Scientist: The target is a DUF559 domain-containing protein from Alphaproteobacteria.

Target sequence: MGRSSIDQTTRARSRRLRREMTHQEVKLWLKLRELNRLGAGFRRQGAIGPYIADFVWFTARLVIEVDGDQHGNLRQATDLQRDDWLRQEGFIVQRFWNHEIDGNLDGVMQAISERIQCRLEGN

Starting binder: MKSLQELLEELFRRYKAKGLKPKNLQRLFNNIAYFNISQATGVSFEEVKKAFEPVKERMEKEDGNQ

The two are predicted to dock like this:
């Protein structure tokens, strides 16, 4: 379902920092929303300093990112720089490939749940 | 503003109403709640977790009609 051009006025500023979700991001988001019904605080496309995270739970300082199945050397270097910056700010970043989300979403959600438990108990 | 005890009693009611299985999902639900209560009250996560045990015991007895 596409976005209406009329609805875009209030979102114009956030569009500079955000993009439409991929199919895999939608799949993951629906599962993260189930965790929000249990009290988690995941948001889509959260701004953290100079970066936009695919998903973030700000109070727990947990970032979840979905990566395309291809990556180049420049993208890897940028990811390391961003991860280091986020870690300095107290965030943990957990990444998943598109094929993991498509082929093993239950395992992805198990890994996220385990990371949440470790993160919350460590706080 | 709710007290720690009021928040824990609300957690018990949600805990009982949910009837969550499997046990790892129940643990996740509880840990998220302990964290949220800790953030709201300033009481540490571990103290919130410990304080919930006697609340569960008391309210289970009250439900069972002593």
């Amino acid at each position: 379902m596409g976005r209406s051009s009329i609805d875009q006025t209030t979102r114009a500023r956030s569009r500079r920092l955000r993009r439409e979700m991929t199919h895999q991001e939608v799949k993951l988001w629906l599962k993260l929303r189930e965790l929000n019904r249990l009290g988690a605080g995941f948001r889509r496309q959260g701004a953290i300093g100079p970066y936009i995270a695919d998903f973030v739970w700000f109070t727990a300082r947990l970032v979840i990112e979905v990566d395309g199945d291809q990556h180049g050397n420049l993208r890897q270097a940028t990811d390391l720089q961003r991860d280091d910056w986020l870690r300095q700010e107290g965030f943990i970043v957990q990444r998943f490939w598109n094929h993991e989300i498509d082929g093993n979403l239950d395992g992805v959600m198990q890994a996220i749940s385990e990371r949440i438990q470790c993160r919350l108990e460590g706080n | 503003m709710k007290s720690l005890q009021e928040l824990l009693e609300e957690l018990f009611r949600r805990y009982k109403a949910k009837g969550l299985k499997p046990k790892n999902l129940q643990r996740l639900f509880n840990n998220i709640a302990y964290f949220n209560i800790s953030q709201a009250t300033g009481v540490s996560f571990e103290e919130v977790k410990k304080a919930f045990e006697p609340v569960k015991e008391r309210m289970e007895k009250e439900d069972g009609n002593q």

Colleague: All structures and binding outcomes here are computed, not measured.

Scientist: Weaker or stronger: the binder with Arg27Trp, Leu28Ala and Phe35Arg? Arg27 touches the target's Gln117, Leu28 its Ile116 and Gln117, and Phe35 its Trp57, Thr59, Ala60, Leu120 and Asn123.

Colleague: Much weaker, by prediction, with no reliable placement. Shrinking Leu28 and putting a charge at 35 probably sacrifice hydrophobic packing.

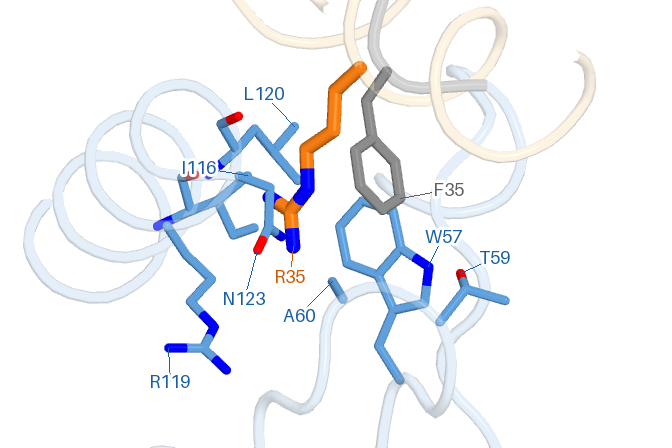
Phe35Arg on the earlier pose near target Trp57 and Leu120, with the old side chain gray, the new orange and target residues blue. In every panel, a dashed line is a polar contact in that particular model; the description keeps to bonds found in a majority of the models.

Scientist: Do Leu25Phe, Ile32Tyr and Phe35Asn hurt or help? Leu25 grazes the target's Leu38, while Ile32 sits against its Leu38, Gly39, Ala40, Trp57 and Leu120, beside our Phe35.

Colleague: They hurt predicted binding badly, leaving the pose uncertain. Tyrosine may crowd that patch, while asparagine covers less of it.

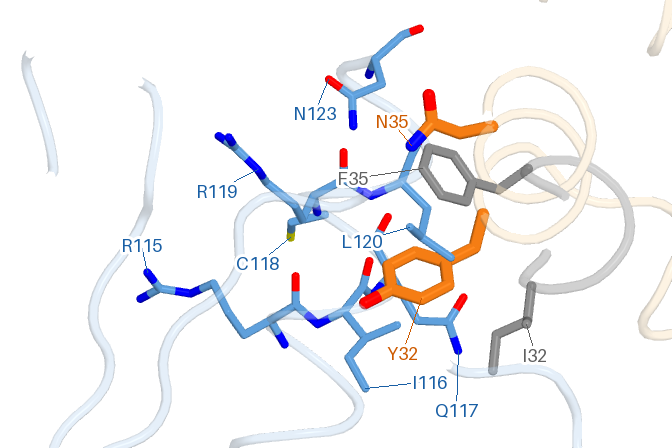
Ile32Tyr and Phe35Asn on the earlier pose, near target Ile116 and Leu120.

Scientist: Does changing those same residues with Leu25Ala, Ile32Leu and Phe35Lys tighten the hold?

Colleague: Seemingly not; the modelled grip loosens sharply, and no convincing complex emerges. Leucine is conservative, but lysine may be a poor replacement for a ring on a greasy surface.

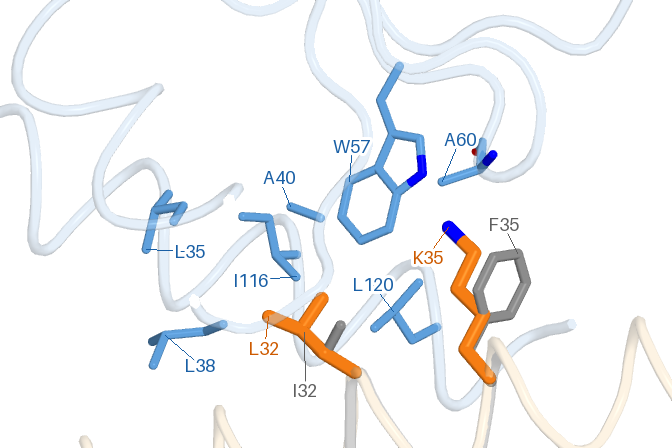
Ile32Leu and Phe35Lys on the earlier pose, near target Leu38, Trp57 and Leu120.

Scientist: Should I prioritize Asn31Gly, Phe45Ile and Glu46Asp? Asn31 hydrogen-bonds to the target's Gln117 and Glu121, Phe45 rests on its Leu120 and Glu121, and Glu46 brushes that glutamate.

Colleague: No, expected binding falls steeply, without a dependable pose. Glycine may destabilize the binder's second helix, and isoleucine lacks the ring's reach.

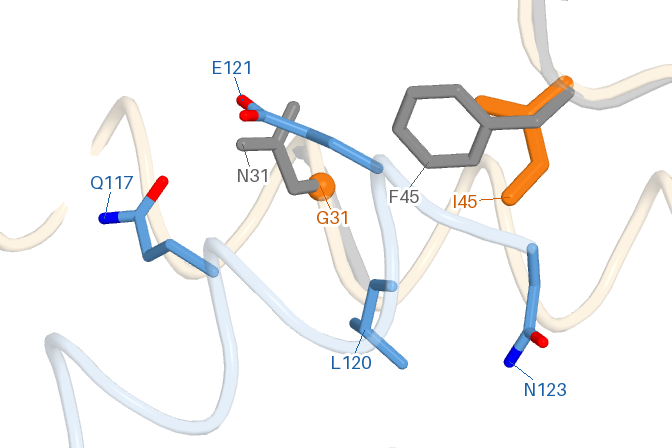
Phe45Ile and Asn31Gly on the earlier pose, near target Gln117, Leu120 and Glu121.

Scientist: Weaker or stronger with Lys18Arg, Leu25Val and Phe29Thr? All three old residues meet the target's Leu38, Phe29 most firmly; Lys18 also skims its Arg37.

Colleague: Predicted weaker, in a different pose. Val25 loses contact, Arg18 forms a salt bridge with the target's Glu121, and Thr29 meets its Leu120 and Glu121, with a backbone hydrogen bond to Gln117. These apparently don't repay the lost packing on Leu38.

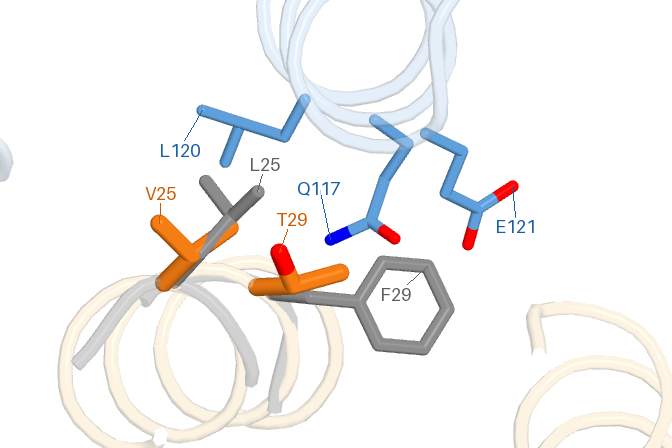
Phe29Thr and Leu25Val, with the old binder on the new pose, near target Gln117, Leu120 and Glu121.

Scientist: Do Lys18Leu, Asn24Glu and Asn31Ala hurt or help? Lys18 skims the target's Arg37 and Leu38, Asn24 its Gln117, and Asn31 bonds to its Gln117 and Glu121.

Colleague: They help predicted binding, making this the running best. Leu18 packs against the target's Lys31, Glu34 and Leu35, Ala31 against Gln117, and Glu24 lightly meets Gln110, Ser113 and Gln117. The binder's Ala17, Leu20 and Leu28 gain contacts, though Ile32 leaves the target's Leu120. Added hydrophobic packing and helix-friendly alanine may outweigh the lost hydrogen bonds.

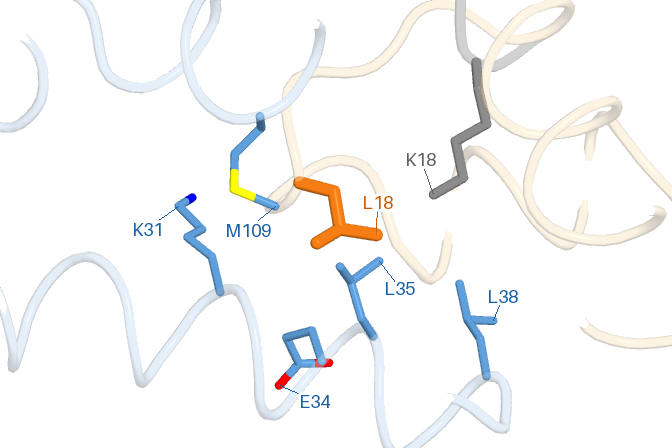
Lys18Leu, with the old binder on the new pose, near target Lys31, Glu34 and Leu35.

Scientist: Building on that, do Leu20Thr, Phe35Ile and Asn36Thr tighten the hold? Leu20 contacts the target's Met109, Gln110 and Ser113, Phe35 its Trp57 patch, and Asn36 hydrogen-bonds to its Gly39 backbone.

Colleague: Seemingly not; the modelled grip is far looser and the pose changes. Neither threonine keeps a contact, and Ile35 only grazes the target's Leu38. Hydrophobicity alone may not suffice at 35.

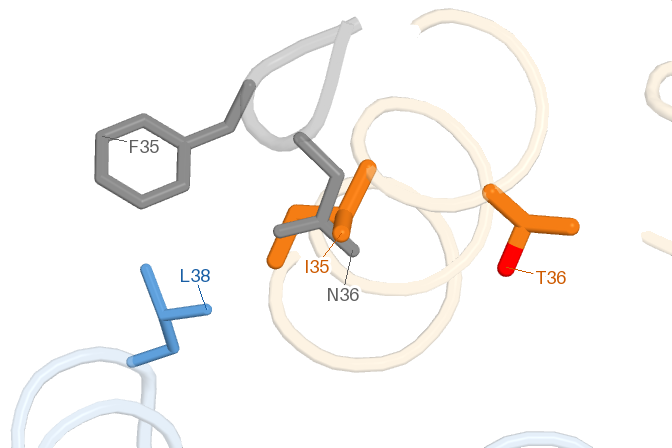
Phe35Ile and Asn36Thr, with the old binder on the new pose, near target Leu38.

Scientist: Should I prioritize Ala17Phe, Glu24Asp and Ile32Ser? Ala17 makes a backbone hydrogen bond with the target's Lys31, Glu24 skims around its Ser113, and Ile32 covers its Gly39, Ala40 and Trp57.

Colleague: No, predicted binding drops heavily, and the placement is unresolved. Small, polar serine probably leaves that surface poorly filled.

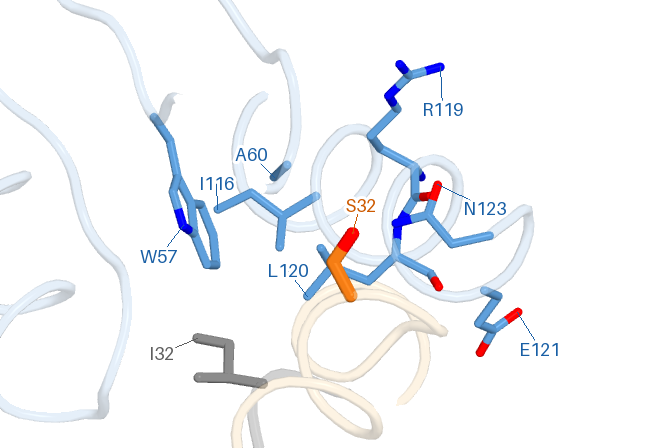
Ile32Ser on the earlier pose, near target Trp57, Ile116 and Leu120.

Scientist: Weaker or stronger with Tyr15Phe, Leu18Lys and Ala31Lys? Tyr15 has no lasting contact, Leu18 lies against the target's Lys31, Glu34 and Leu35, and Ala31 against its Gln117.

Colleague: Far weaker in the model, with no trustworthy pose. The starting binder docks with Lys18, so I suspect the long lysine at 31 too.

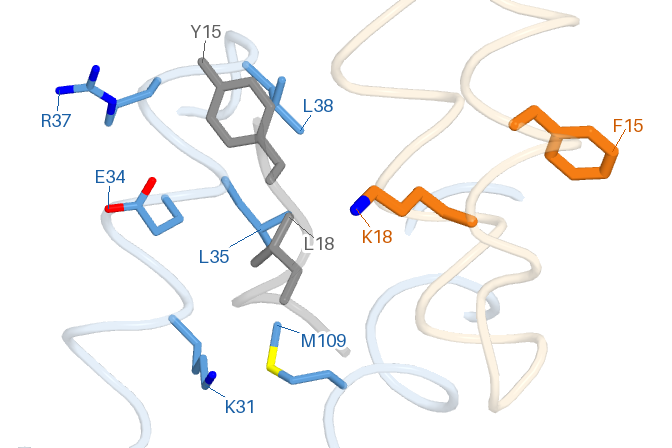
Leu18Lys and Tyr15Phe on the earlier pose, near target Lys31, Glu34 and Leu35.

Scientist: Do Tyr15Asp, Leu18Tyr and Leu28Phe hurt or help? Positions 15 and 18 start as before, and Leu28 rests on the target's Ser113 and Ile116.

Colleague: They hurt greatly, by prediction. Asp15 stays off the target, Tyr18 meets its Lys31 and Met109, and Phe28 adds its Leu35. The binder's Ala17, Leu20 and Ala31 lose contacts, though Ile32 regains one. Larger rings may disturb the fit, or aspartate the fold.

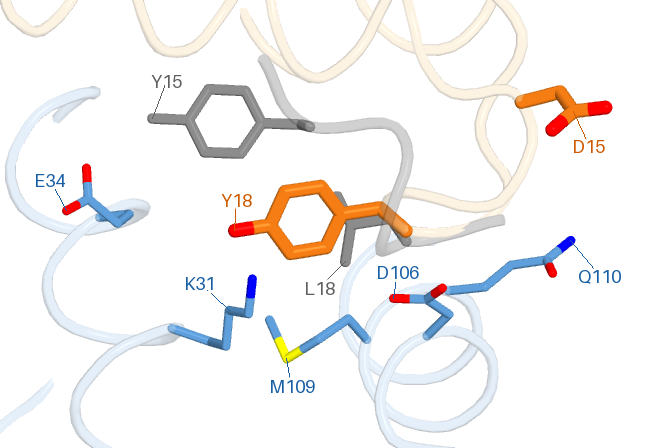
Leu18Tyr and Tyr15Asp, with the old binder on the new pose, near target Lys31 and Met109.

Scientist: Do Ala17Ile, Arg27Gln and Leu28Glu tighten the hold? Ala17 bonds to the target's Lys31, Arg27 brushes its Gln117, and Leu28 covers its Ser113 and Ile116.

Colleague: Seemingly not; the computed grip is much looser, with no credible docking. Burying glutamate against the target's Ile116 would likely be costly.

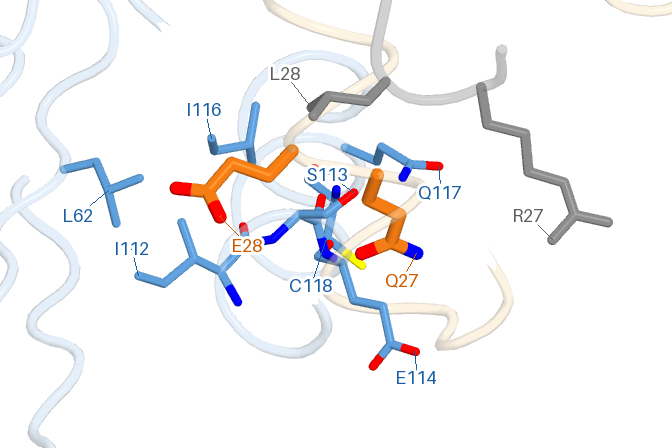
Leu28Glu and Arg27Gln on the earlier pose, near target Ser113, Ile116 and Gln117.

Scientist: Should I prioritize Leu25Tyr, Leu28Ile and Phe35Asn? The old residues touch the target's Leu38 lightly, its Ser113 and Ile116, and its Trp57 patch, respectively.

Colleague: No, expected binding plunges and the binder shifts. Tyr25 hydrogen-bonds to the target's Glu34, but Ile28 trades Ile116 for Leu35, and Asn35 keeps only Leu120. The binder's Ala17 and Leu18 also lose contacts. Lost nonpolar packing probably outweighs the new bond.

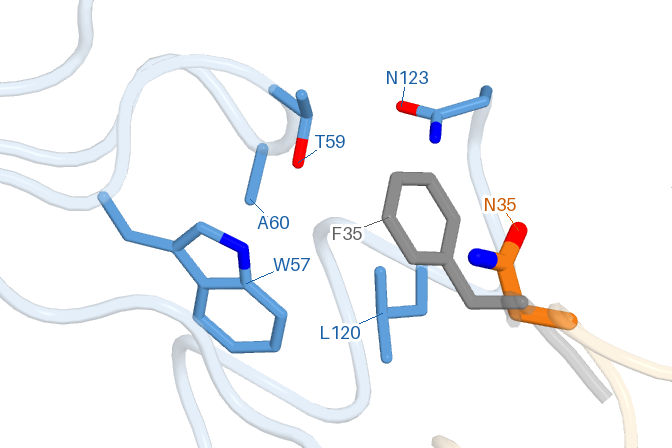
Phe35Asn near target Trp57, Thr59, Ala60 and Leu120.

Scientist: Weaker or stronger with Leu11Ala, Phe45Tyr and Phe52Tyr? Leu11 grazes the target's Leu38, Phe45 lies on its Leu120 and Glu121, and Phe52 has no stable contact.

Colleague: Predicted stronger, so this becomes the running best. Tyr45 keeps the same partners, while Ala11 and Tyr52 stay clear. The binder's Leu20 gains the target's Leu38 and Ile32 regains its Leu120, although our Ala17 and Leu18 lose contacts. The binder may sit better on those target leucines.

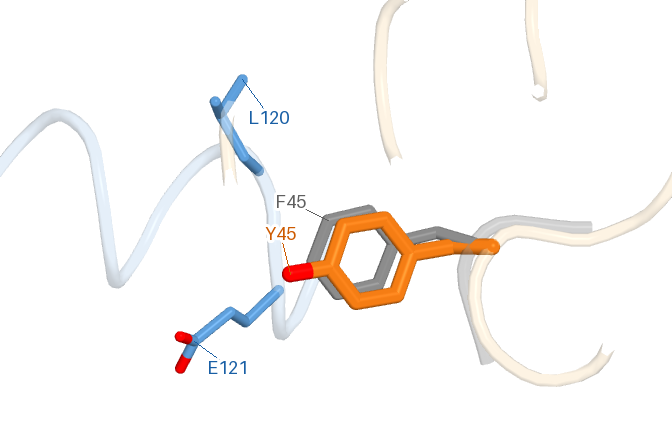
Phe45Tyr near target Leu120 and Glu121.

Scientist: From there, do Ala11Leu, Tyr45Phe and Lys56Tyr hurt or help? Of these positions, only 45 touches the target, at Leu120 and Glu121.

Colleague: They hurt predicted binding. Phe45 keeps those partners, and the others remain uninvolved. The binder's Ala17 and Leu18 regain contacts, but Leu20 leaves the target's Leu38, and our Arg14 nears its like-charged Arg37. That suggests Ala11 or Tyr45 matters, though Tyr56 clouds the comparison.

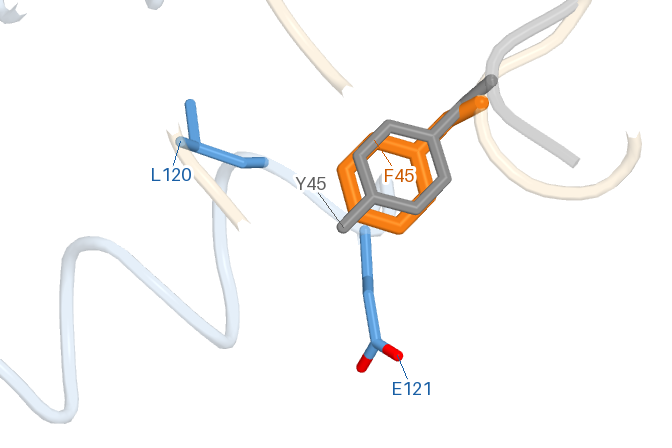
Tyr45Phe near target Leu120 and Glu121.

Scientist: Do Glu24Asp, Leu25Val and Phe29Leu tighten the hold? Glu24 skims the target's Gln117; Leu25 brushes its Leu38, and Phe29 packs there.

Colleague: Seemingly not; the modelled grip slackens greatly. Asp24 touches lightly and Val25 loses contact. Leu29 still reaches the target's Leu38, but our Leu20 and Ile32 leave it, and our Arg14 approaches its Arg37. Despite new contacts from our Ala17, smaller side chains probably enclose that leucine poorly.

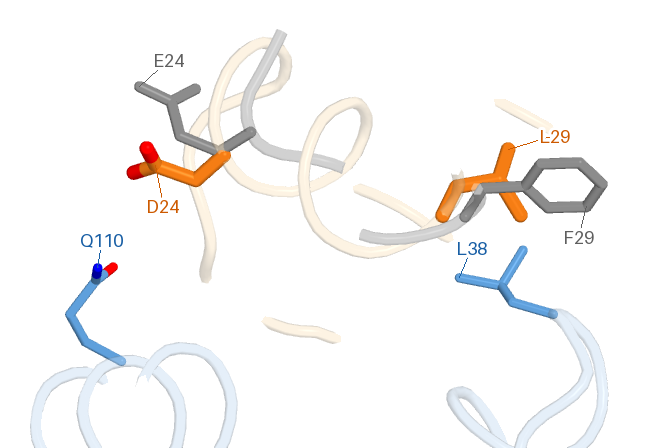
Glu24Asp and Phe29Leu near target Leu38 and Gln110.

Scientist: Should I prioritize Pro22Ser, Asn30His and Asp63Thr? None of the old residues consistently touches the target.

Colleague: Yes, predicted binding rises, giving a new running best. The replacements don't touch it either, so contacts don't explain the gain.

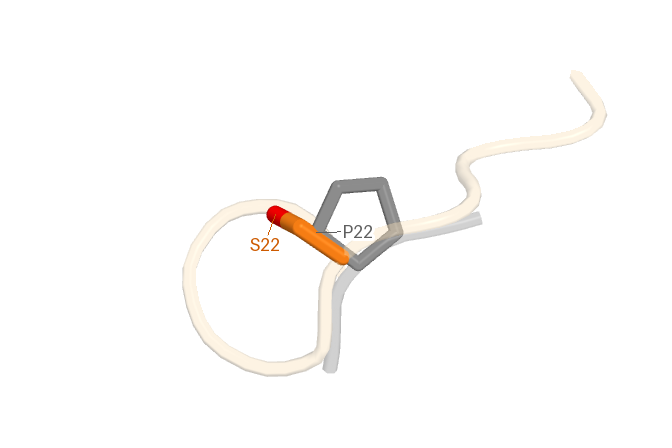
Pro22Ser, with no target residue close enough to draw.

Scientist: On that design, weaker or stronger with Arg27Lys, Ala31Leu and Phe35Trp? Arg27 grazes the target's Gln117, Ala31 its Gln117, Leu120 and Glu121, and Phe35 covers its Trp57, Thr59, Ala60 and Leu120.

Colleague: Much weaker by prediction, in a shifted pose. Lys27 loses contact, Leu31 moves to the target's Gly39 and Ala40, and Trp35 to its Leu35, Met109 and Ser113. Our Ile32 and Tyr45 both leave its Leu120. The extra bulk probably doesn't fit.

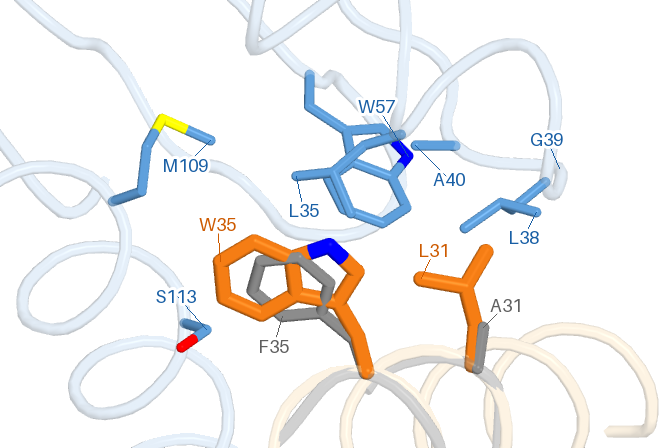
Phe35Trp and Ala31Leu, with the old binder on the new pose, near target Gly39, Ala40, Trp57 and Met109.

Scientist: Which design is best overall?

Colleague: The one carrying Leu11Ala, Lys18Leu, Pro22Ser, Asn24Glu, Asn30His, Asn31Ala, Phe45Tyr, Phe52Tyr and Asp63Thr. Its modelled interface is confident, and its predicted binding far exceeds the starting binder's.

Final binder: MKSLQELLEEAFRRYKALGLKSKELQRLFHAIAYFNISQATGVSYEEVKKAYEPVKERMEKETGNQ

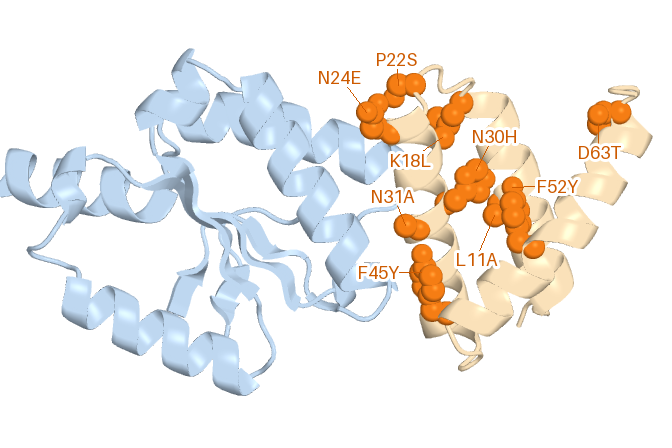
The final complex, target pale blue and binder pale orange, with side chains that differ from the start as orange spheres.

Scientist: What does this target want from a binder?

Colleague: The predictions favor a closely fitted hydrophobic face. The binder's Ile32 spans the target's Leu38, Gly39, Ala40, Trp57 and Leu120, while Phe35 covers Trp57, Thr59, Ala60 and Leu120. Our Leu20, Leu28 and Phe29 surround the target's Leu38, with Leu28 also reaching Ile116. An aromatic ring at 45, preferably tyrosine, rests on its Leu120 and Glu121.

For polar contacts, they favor our Asn36 hydrogen-bonding to the target's Gly39 backbone, and our Arg14 to the backbone of its Arg37 and Leu38. Alanine suits binder position 31. They disfavor charge, polarity or reshaping at 28, 32 and 35, and shrinking Phe29. Because the mutations come in groups, each individual preference remains an inference.